# Mutating a nanobody against a DUF433 domain-containing protein

The site on this DUF433 domain-containing protein from Acidobacteriota poses a mixed chemical problem. Its largely helical surface sets acidic and basic side chains among aromatic and aliphatic ones, so a binder must cover nonpolar patches while supplying partners for nearby charges. All structures and outcomes here are computed predictions, with nothing measured.

Target sequence: MTSEYIEERNGGYYIAGTRISLDSVVYSFERGNSPEAIRQSFPLLKLSQIYGAIAFYLDHQTEIRQYLENEDRRIQESTVPLSEANPELWARLQRAREGLSKPRQ

Starting nanobody: QVQLQESGGGLVQAGGSLRLSCAVSGIPIYLHLMYWYRQAPGKQRELVAIIDRFDKTKYADSAKGRFTISRDNTKNTVYLQMDNLKPEDTAVYYCNARSRDGNYWGQGTQVTVSS

Predicted starting complex, target first:
């Protein structure tokens, strides 16, 4: 879902025509910051872009919250390699890979 | 310039408590997932705790029920409260901040738990 103010790129939502994520505006807004305060943190954005992003969020709040939670989950899953998260499973997988790669005589 | 600075480590008796702090400058922690890792000598670095951008927490099995991650967005600081410490908790503890666009580490603080 997009709007005049929001575009989707590579599975993420961004302020249209910028590299600023919808995440940045939404999390600042949820901390109680006004659009004017948000603009002080993101001076490349116009107030209209910030208000547009907030309006989009409020109109799609359940879906955008789920998207943000999914992004957090993805970041979590990518930051702990299997060798650290589950050393026993990692060792089993390495042995299986070695067996598949073993040359035949 | 992004800096994460851990503090609050030290020597403590088994059964004791410590509170680690990670003071962050150059990035706002409310936009990042915040992590605590630890590394004991001769071992791989392991995850201890996570707090996500919605303040949901996750803990390694070894930390559940004893450690608590929290943050104060107004001070831009993350904490790890460690209770009922055991000698096997002895390690260097590292703070880590991650988002889709960045991954930043602190230098670590030593925690030593004596018998």
């Amino acid at each position: 879902m997009t709007s005049e103010y929001i575009e989707e790129r590579n599975g993420g939502y961004y302020i249209a025509g910028t590299r600023i994520s919808l995440d940045s505006v939404v999390y600042s807004f949820e901390r109680g910051n006004s659009p004017e305060a948000i603009r002080q943190s993101f001076p490349l954005l116009k107030l209209s872009q910030i208000y547009g992003a907030i309006a989009f969020y409020l109109d799609h709040q359940t879906e955008i919250r789920q998207y943000l939670e999914n992004e957090d989950r993805r970041i979590q899953e990518s930051t702990v390699p299997l060798s650290e998260a589950n050393p026993e499973l990692w060792a089993r997988l390495q042995r299986a890979r070695e067996g598949l790669s073993k040359p035949r005589q | 310039q992004v800096q994460l600075q851990e503090s609050g480590g030290g020597l403590v008796q088994a059964g004791g408590s410590l509170r680690l702090s990670c003071a962050v400058s150059g990035i706002p922690i409310y936009l990042h997932l915040m992590y605590w890792y630890r590394q004991a000598p001769g071992k791989q670095r392991e995850l201890v705790a996570i707090i996500d951008r919605f303040d949901k927490t996750k803990y390694a099995d070894s930390a559940k029920g004893r450690f608590t991650i929290s943050r104060d967005n107004t001070k831009n600081t993350v904490y790890l409260q460690m209770d009922n410490l055991k000698p096997e908790d002895t390690a260097v503890y590292y703070c880590n901040a991650r988002s889709r666009d960045g991954n930043y580490w602190g230098q670590g603080t030593q925690v030593t738990v004596s018998s």

Numbering is sequential along each chain, rather than by an antibody scheme. Mutations are always in the nanobody, and each variant is built on and compared with the current lead, initially the starting design.

## R to Q at position 53, R to K at position 100

This variant scores far below the current lead and cannot be placed reliably. In the lead, R53 in CDR2 forms salt bridges with target D23 and D72, while R100 in CDR3 pairs with target D23 and E71. Glutamine removes a charge and lysine offers fewer hydrogen bonds, so either could be responsible.

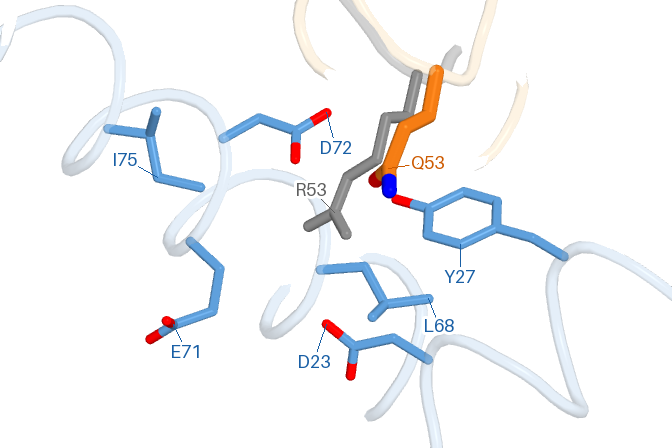
R to Q at position 53, overlaid on the earlier pose near target D23, Y27 and D72, with the old side chain gray, the new one orange and target residues blue. These views use one predicted model apiece and draw its polar contacts as dashes; the text follows the consensus of the predictions, so the two can differ.

## L to I at position 31, D to N at position 55, R to G at position 100

Binding is predicted to diminish, and the pose is uncertain. L31 in CDR1 rests against target S24 and Y27, whereas D55 in CDR2 only grazes target R31. Glycine eliminates R100's salt bridges and its hydrogen bond to target Y14, plausibly the greatest loss.

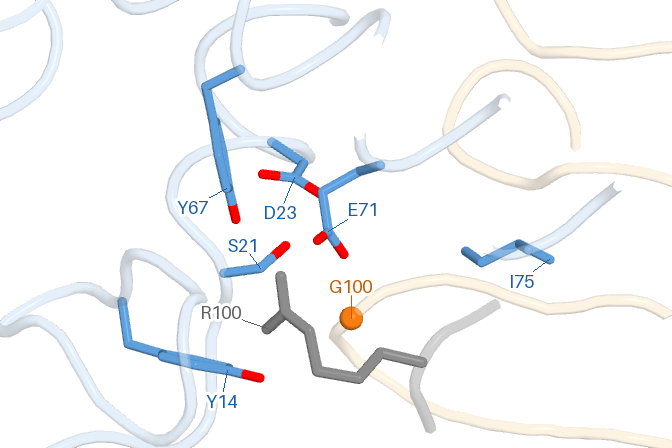
R to G at position 100, near target Y14, D23 and E71.

## Y to W at position 30, L to I at position 31, R to E at position 53

The modelled interface deteriorates sharply, leaving no dependable pose. Y30 in CDR1 lies against target Y27, S28 and R31, and both it and neighboring L31 change shape. Glutamate at 53 would face target D23 and D72, probably turning attraction into repulsion.

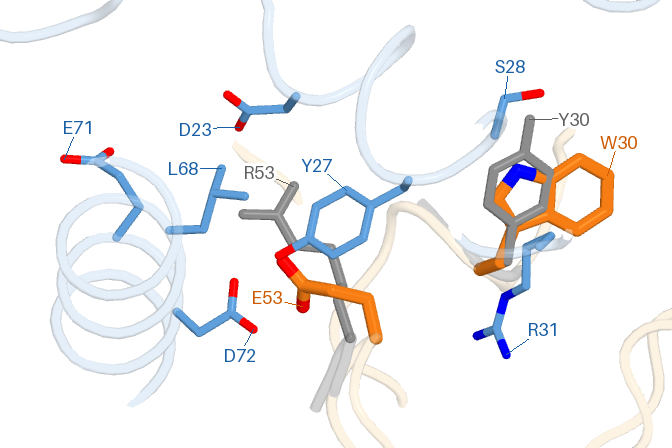
R to E at position 53 and Y to W at position 30, overlaid on the earlier pose near target D23, Y27, R31 and D72.

## F to L at position 54, S to T at position 99

The pair scores far below the lead, with no trustworthy placement. F54 in CDR2 covers target Y27, L68 and E69, and S99 in CDR3 brushes target I75. These contacts do not explain so large a drop from modest substitutions.

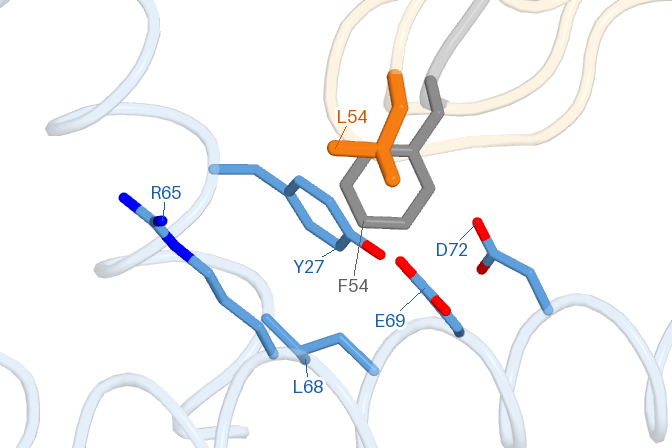
F to L at position 54, near target Y27, L68 and E69.

## L to G at position 33, D to G at position 52, R to H at position 100

Predicted binding falls steeply, and the pose is unresolved. L33 in CDR1 sits against target D72, I75 and Q76, a surface glycine cannot fill. Histidine is shorter than R100 and mostly neutral. Removing D52 in CDR2 should ease repulsion from target D72, but any benefit appears outweighed.

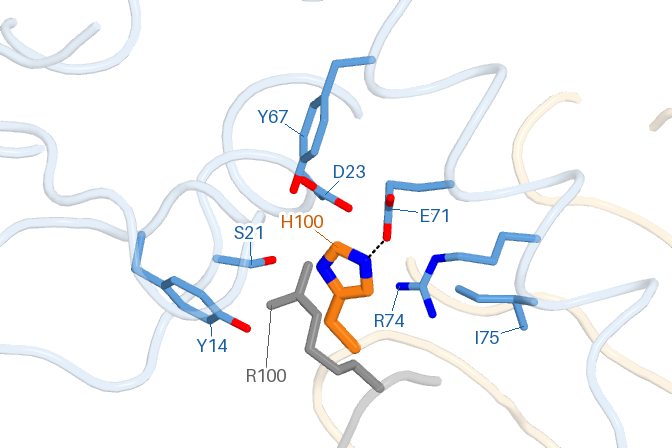
R to H at position 100, near target Y14, D23 and E71.

## F to L at position 54, T to L at position 57, G to S at position 102

This variant scores above the current lead and replaces it. L54 retains contact only with target E69, and R53 loses its hydrogen bond to target Y27. Positions 57 (CDR2) and 102 (CDR3) make no lasting contact before or after. The contacts leave the gain unexplained, but L54 is evidently acceptable in this background.

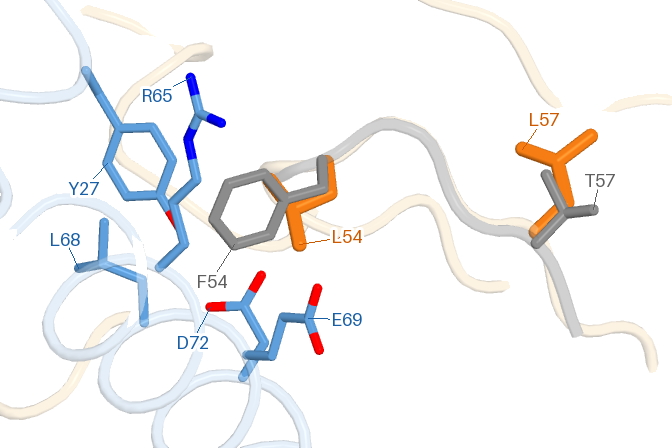
F to L at position 54 and T to L at position 57, with target Y27, L68 and E69.

## L to G at position 54, K to L at position 58, R to T at position 100

The modelled interface deteriorates as the pose shifts. G54 gives up target E69, and position 58 in CDR2 loses a faint contact with target Q76. T100 touches target I75, which probably cannot replace arginine's salt bridge to E71 and hydrogen bonds to Y14 and the N10 backbone.

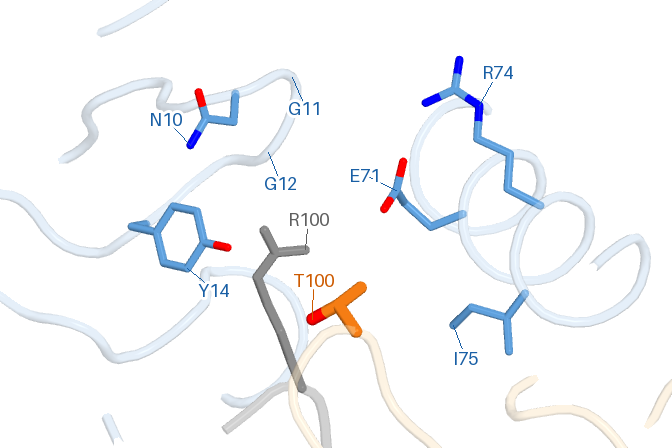
R to T at position 100, near target N10, Y14, E71 and I75.

## Y to H at position 30, R to P at position 53

These mutations are predicted to diminish binding greatly, and no reliable pose emerges. Histidine shrinks a side chain that hydrogen-bonds to target S28. Proline removes R53's charge and the backbone NH that probably supplies its main-chain hydrogen bond to target D72.

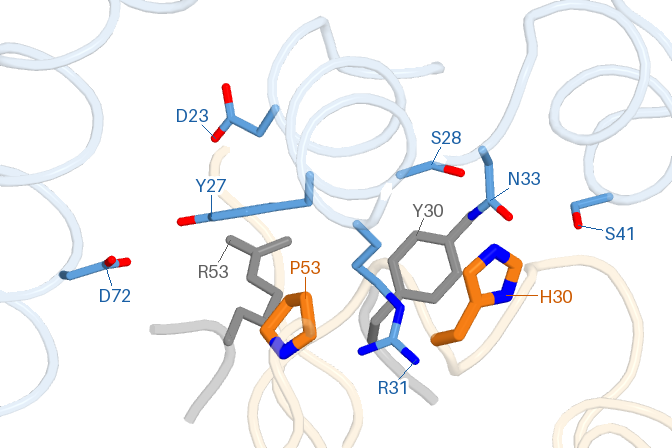
R to P at position 53 and Y to H at position 30, near target D23, Y27, S28 and D72.

## Y to W at position 35, R to Y at position 53

The variant scores far below the lead, with its placement in doubt. Y35 in CDR1 only skims target I75 and Q76 in this lead. Tyrosine at 53 cannot form salt bridges to target D23 and D72, a likelier cause, although tryptophan's bulk may contribute.

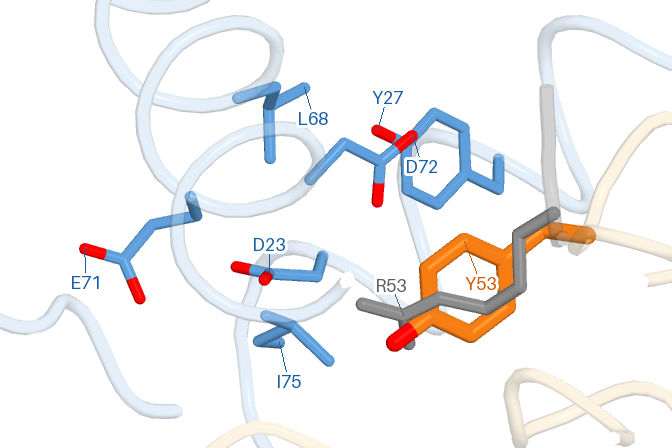
R to Y at position 53, near target D23, Y27 and D72.

## Y to F at position 35, S to T at position 99

The modelled interface improves, and both mutations enter the current lead. Without the hydroxyl, F35 settles against target I75 and Q76, while T99 still only brushes I75. Nanobody R45 gains contact with target A85 and N103 hydrogen-bonds to target E84, though Y30 leaves target Y27. The added contacts may explain the gain, but neither mutation is isolated.

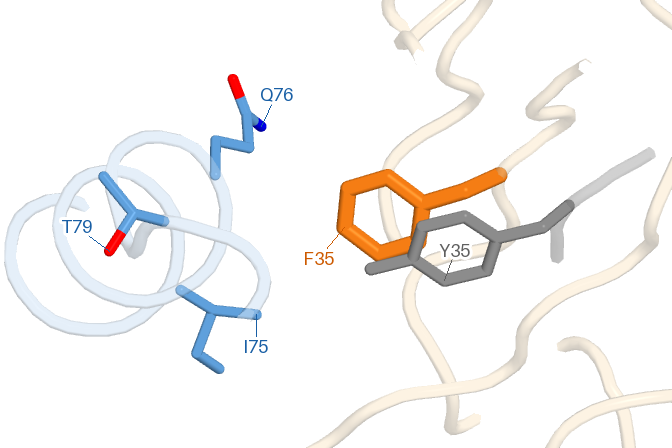
Y to F at position 35, near target I75, Q76 and T79.

## R to V at position 98, T to F at position 99

Predicted binding drops markedly, and the nanobody shifts. In CDR3, V98 keeps contact with target I75 but loses arginine's hydrogen bond to S78. F99 reaches target D23, and R100 gains a salt bridge there while losing the target N10 backbone. The bulky ring may be displacing the loop.

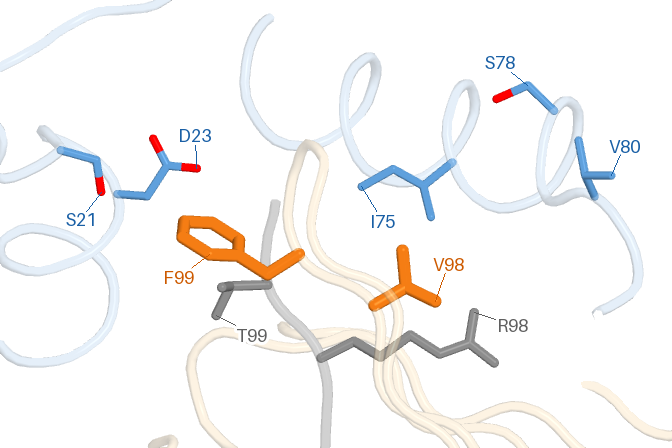
R to V at position 98 and T to F at position 99, near target D23, I75 and S78.

## Y to W at position 30, R to H at position 98

This combination scores below the lead. W30 keeps target R31 but loses S28, and H98 keeps target I75 but no longer hydrogen-bonds to S78. The contacts with target E84 and A85 also disappear, suggesting a generally looser fit.

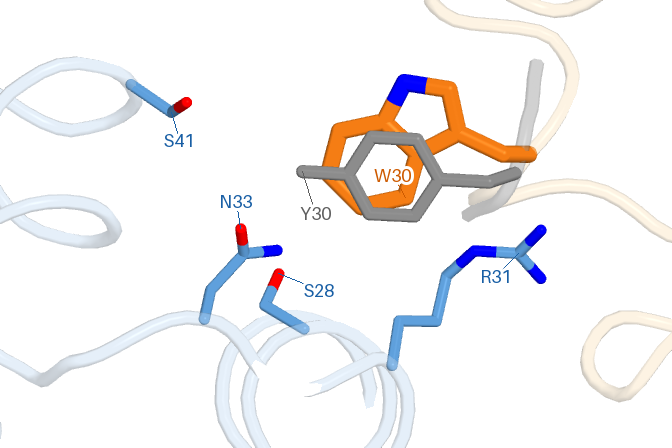
Y to W at position 30, near target S28 and R31.

## L to I at position 31, K to T at position 58, R to T at position 100

The modelled interface deteriorates substantially. I31 adds target Y27 and S28 to its contacts, and position 58 stays peripheral. T100 hydrogen-bonds to target D23 and E71, but the salt bridge is gone, and nanobody D101 moves from target Y14 to S21. Neutral hydrogen bonds seem a poor substitute for arginine's charge and reach.

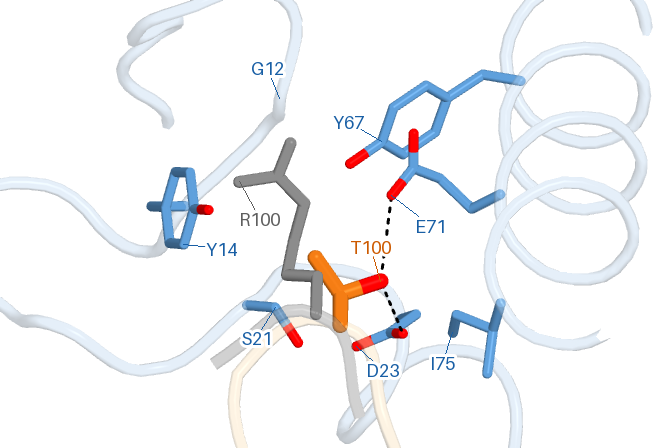
R to T at position 100, near target Y14, S21, D23 and E71.

## L to N at position 31, D to G at position 52

Binding is predicted to diminish. N31 gains a hydrogen bond to target S24 but loses leucine's contact with target F42, perhaps a poor trade beside an aromatic ring. G52 removes the like-charge pairing with target D72, again without a net gain.

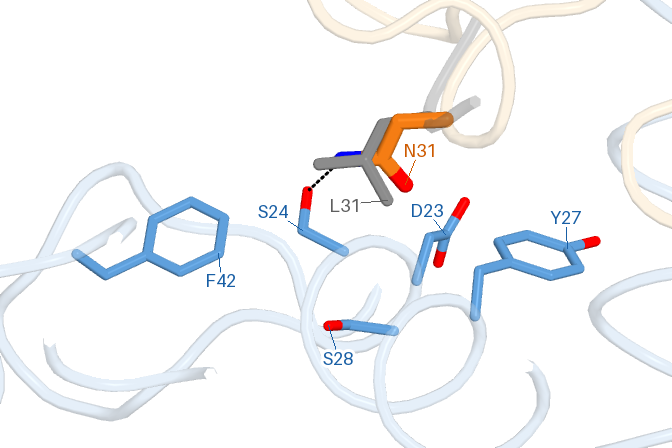
L to N at position 31, near target S24, Y27 and F42.

## F to Y at position 35, D to G at position 55

These mutations are predicted to boost binding, and the variant becomes the current lead. The restored Y35 rests against and hydrogen-bonds to target T79, while G55 gives up only a marginal contact with target R31. Y30 hydrogen-bonds to target S28 and R98 meets target T79, though the E84 and A85 contacts lapse. Both directions of the exchange at 35 accompany gains, so the partner mutations may matter.

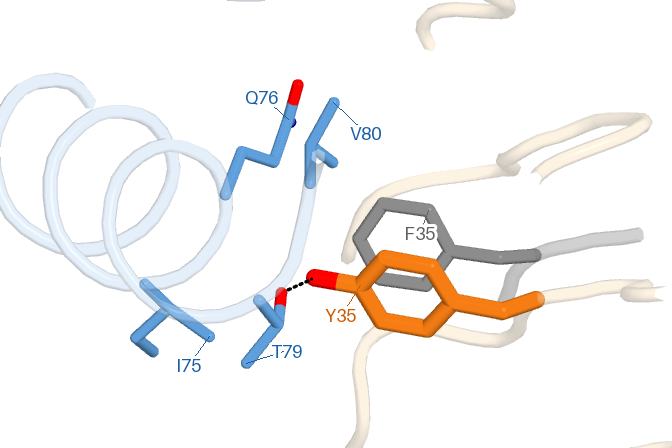
F to Y at position 35, near target I75, Q76 and T79.

## L to T at position 31, Y to L at position 35

The variant scores below the lead. The shorter T31 retains target S24 but loses Y27, and L35 touches target T79 without being able to hydrogen-bond to it. New contacts from nanobody P28 and Y30 to target F42 and N33 apparently do not compensate.

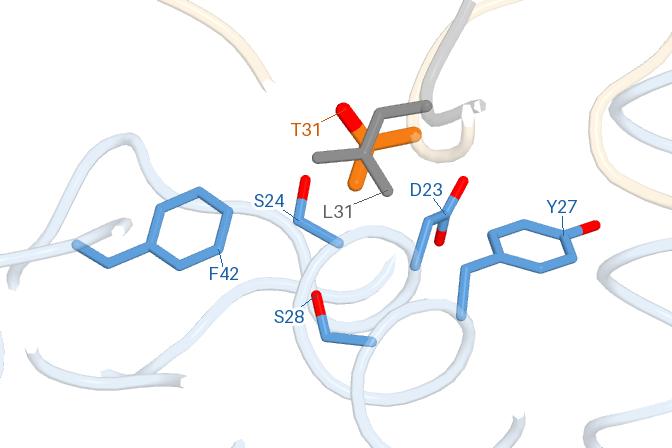
L to T at position 31, near target S24, Y27 and F42.

## R to Y at position 53, K to G at position 58, R to T at position 100

The modelled interface deteriorates severely, with no credible pose. K58 contributes little direct contact, but the two arginines supply the salt bridges to target D23, D72 and E71. Losing both probably leaves this acidic patch without partners.

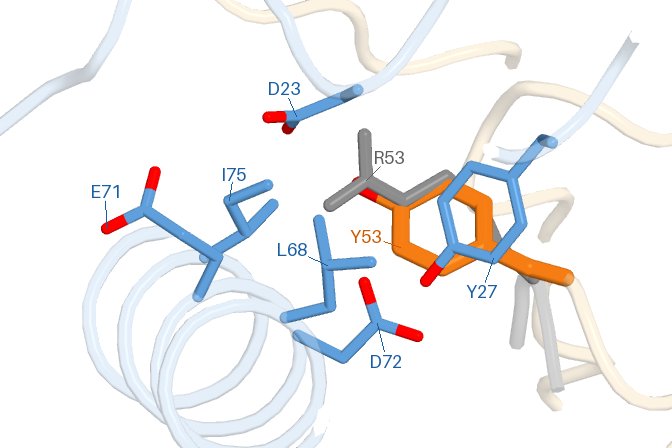
R to Y at position 53, overlaid on the earlier pose near target D23, Y27 and D72.

## L to A at position 33, L to P at position 54

This variant scores far below the lead and shifts position. A33 merely grazes target I75, where leucine covers D72, I75 and Q76. P54 trades target E69 for D72, and R53 loses its backbone hydrogen bond to D72, possibly because proline constrains the loop.

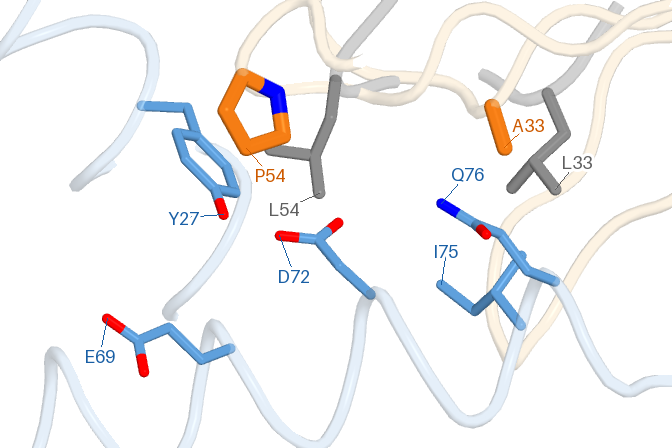
L to P at position 54 and L to A at position 33, near target Y27, D72, I75 and Q76.

## The final design and what the target asks of a binder

The best design is the lead carrying L54, G55, L57, T99 and S102, with Y35 restored. It scores far above the start, and its predicted interface is confident.

Final nanobody: QVQLQESGGGLVQAGGSLRLSCAVSGIPIYLHLMYWYRQAPGKQRELVAIIDRLGKLKYADSAKGRFTISRDNTKNTVYLQMDNLKPEDTAVYYCNARTRDSNYWGQGTQVTVSS

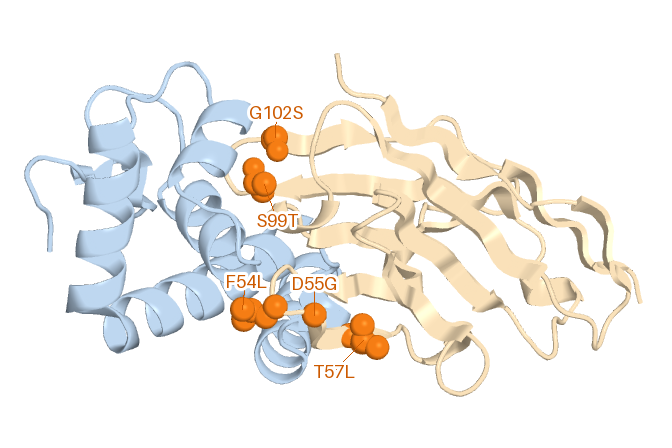
The final complex, with the target pale blue, the nanobody pale orange and side chains that differ from the start as orange spheres.

The predictions favor long, positive side chains facing the acidic patch: R53 for target D23 and D72, and R100 for target E71, Y14 and the N10 backbone. Every variant replacing either scores lower, although each also carries other mutations.

Around these charges, the models favor leucine at 31 against target S24 and Y27, and at 33 against target D72, I75 and Q76. Y30 suits target Y27, S28 and R31. Position 35 accepts tyrosine or phenylalanine, with tyrosine hydrogen-bonding to target T79 alongside R98, and position 54 accepts leucine or phenylalanine.

The predictions argue against neutralizing or reversing the arginines, shrinking the CDR1 leucines, or putting proline at 53 or 54. The retained mutations lie mostly at the interface's edge or outside it, leaving the central contacts largely intact.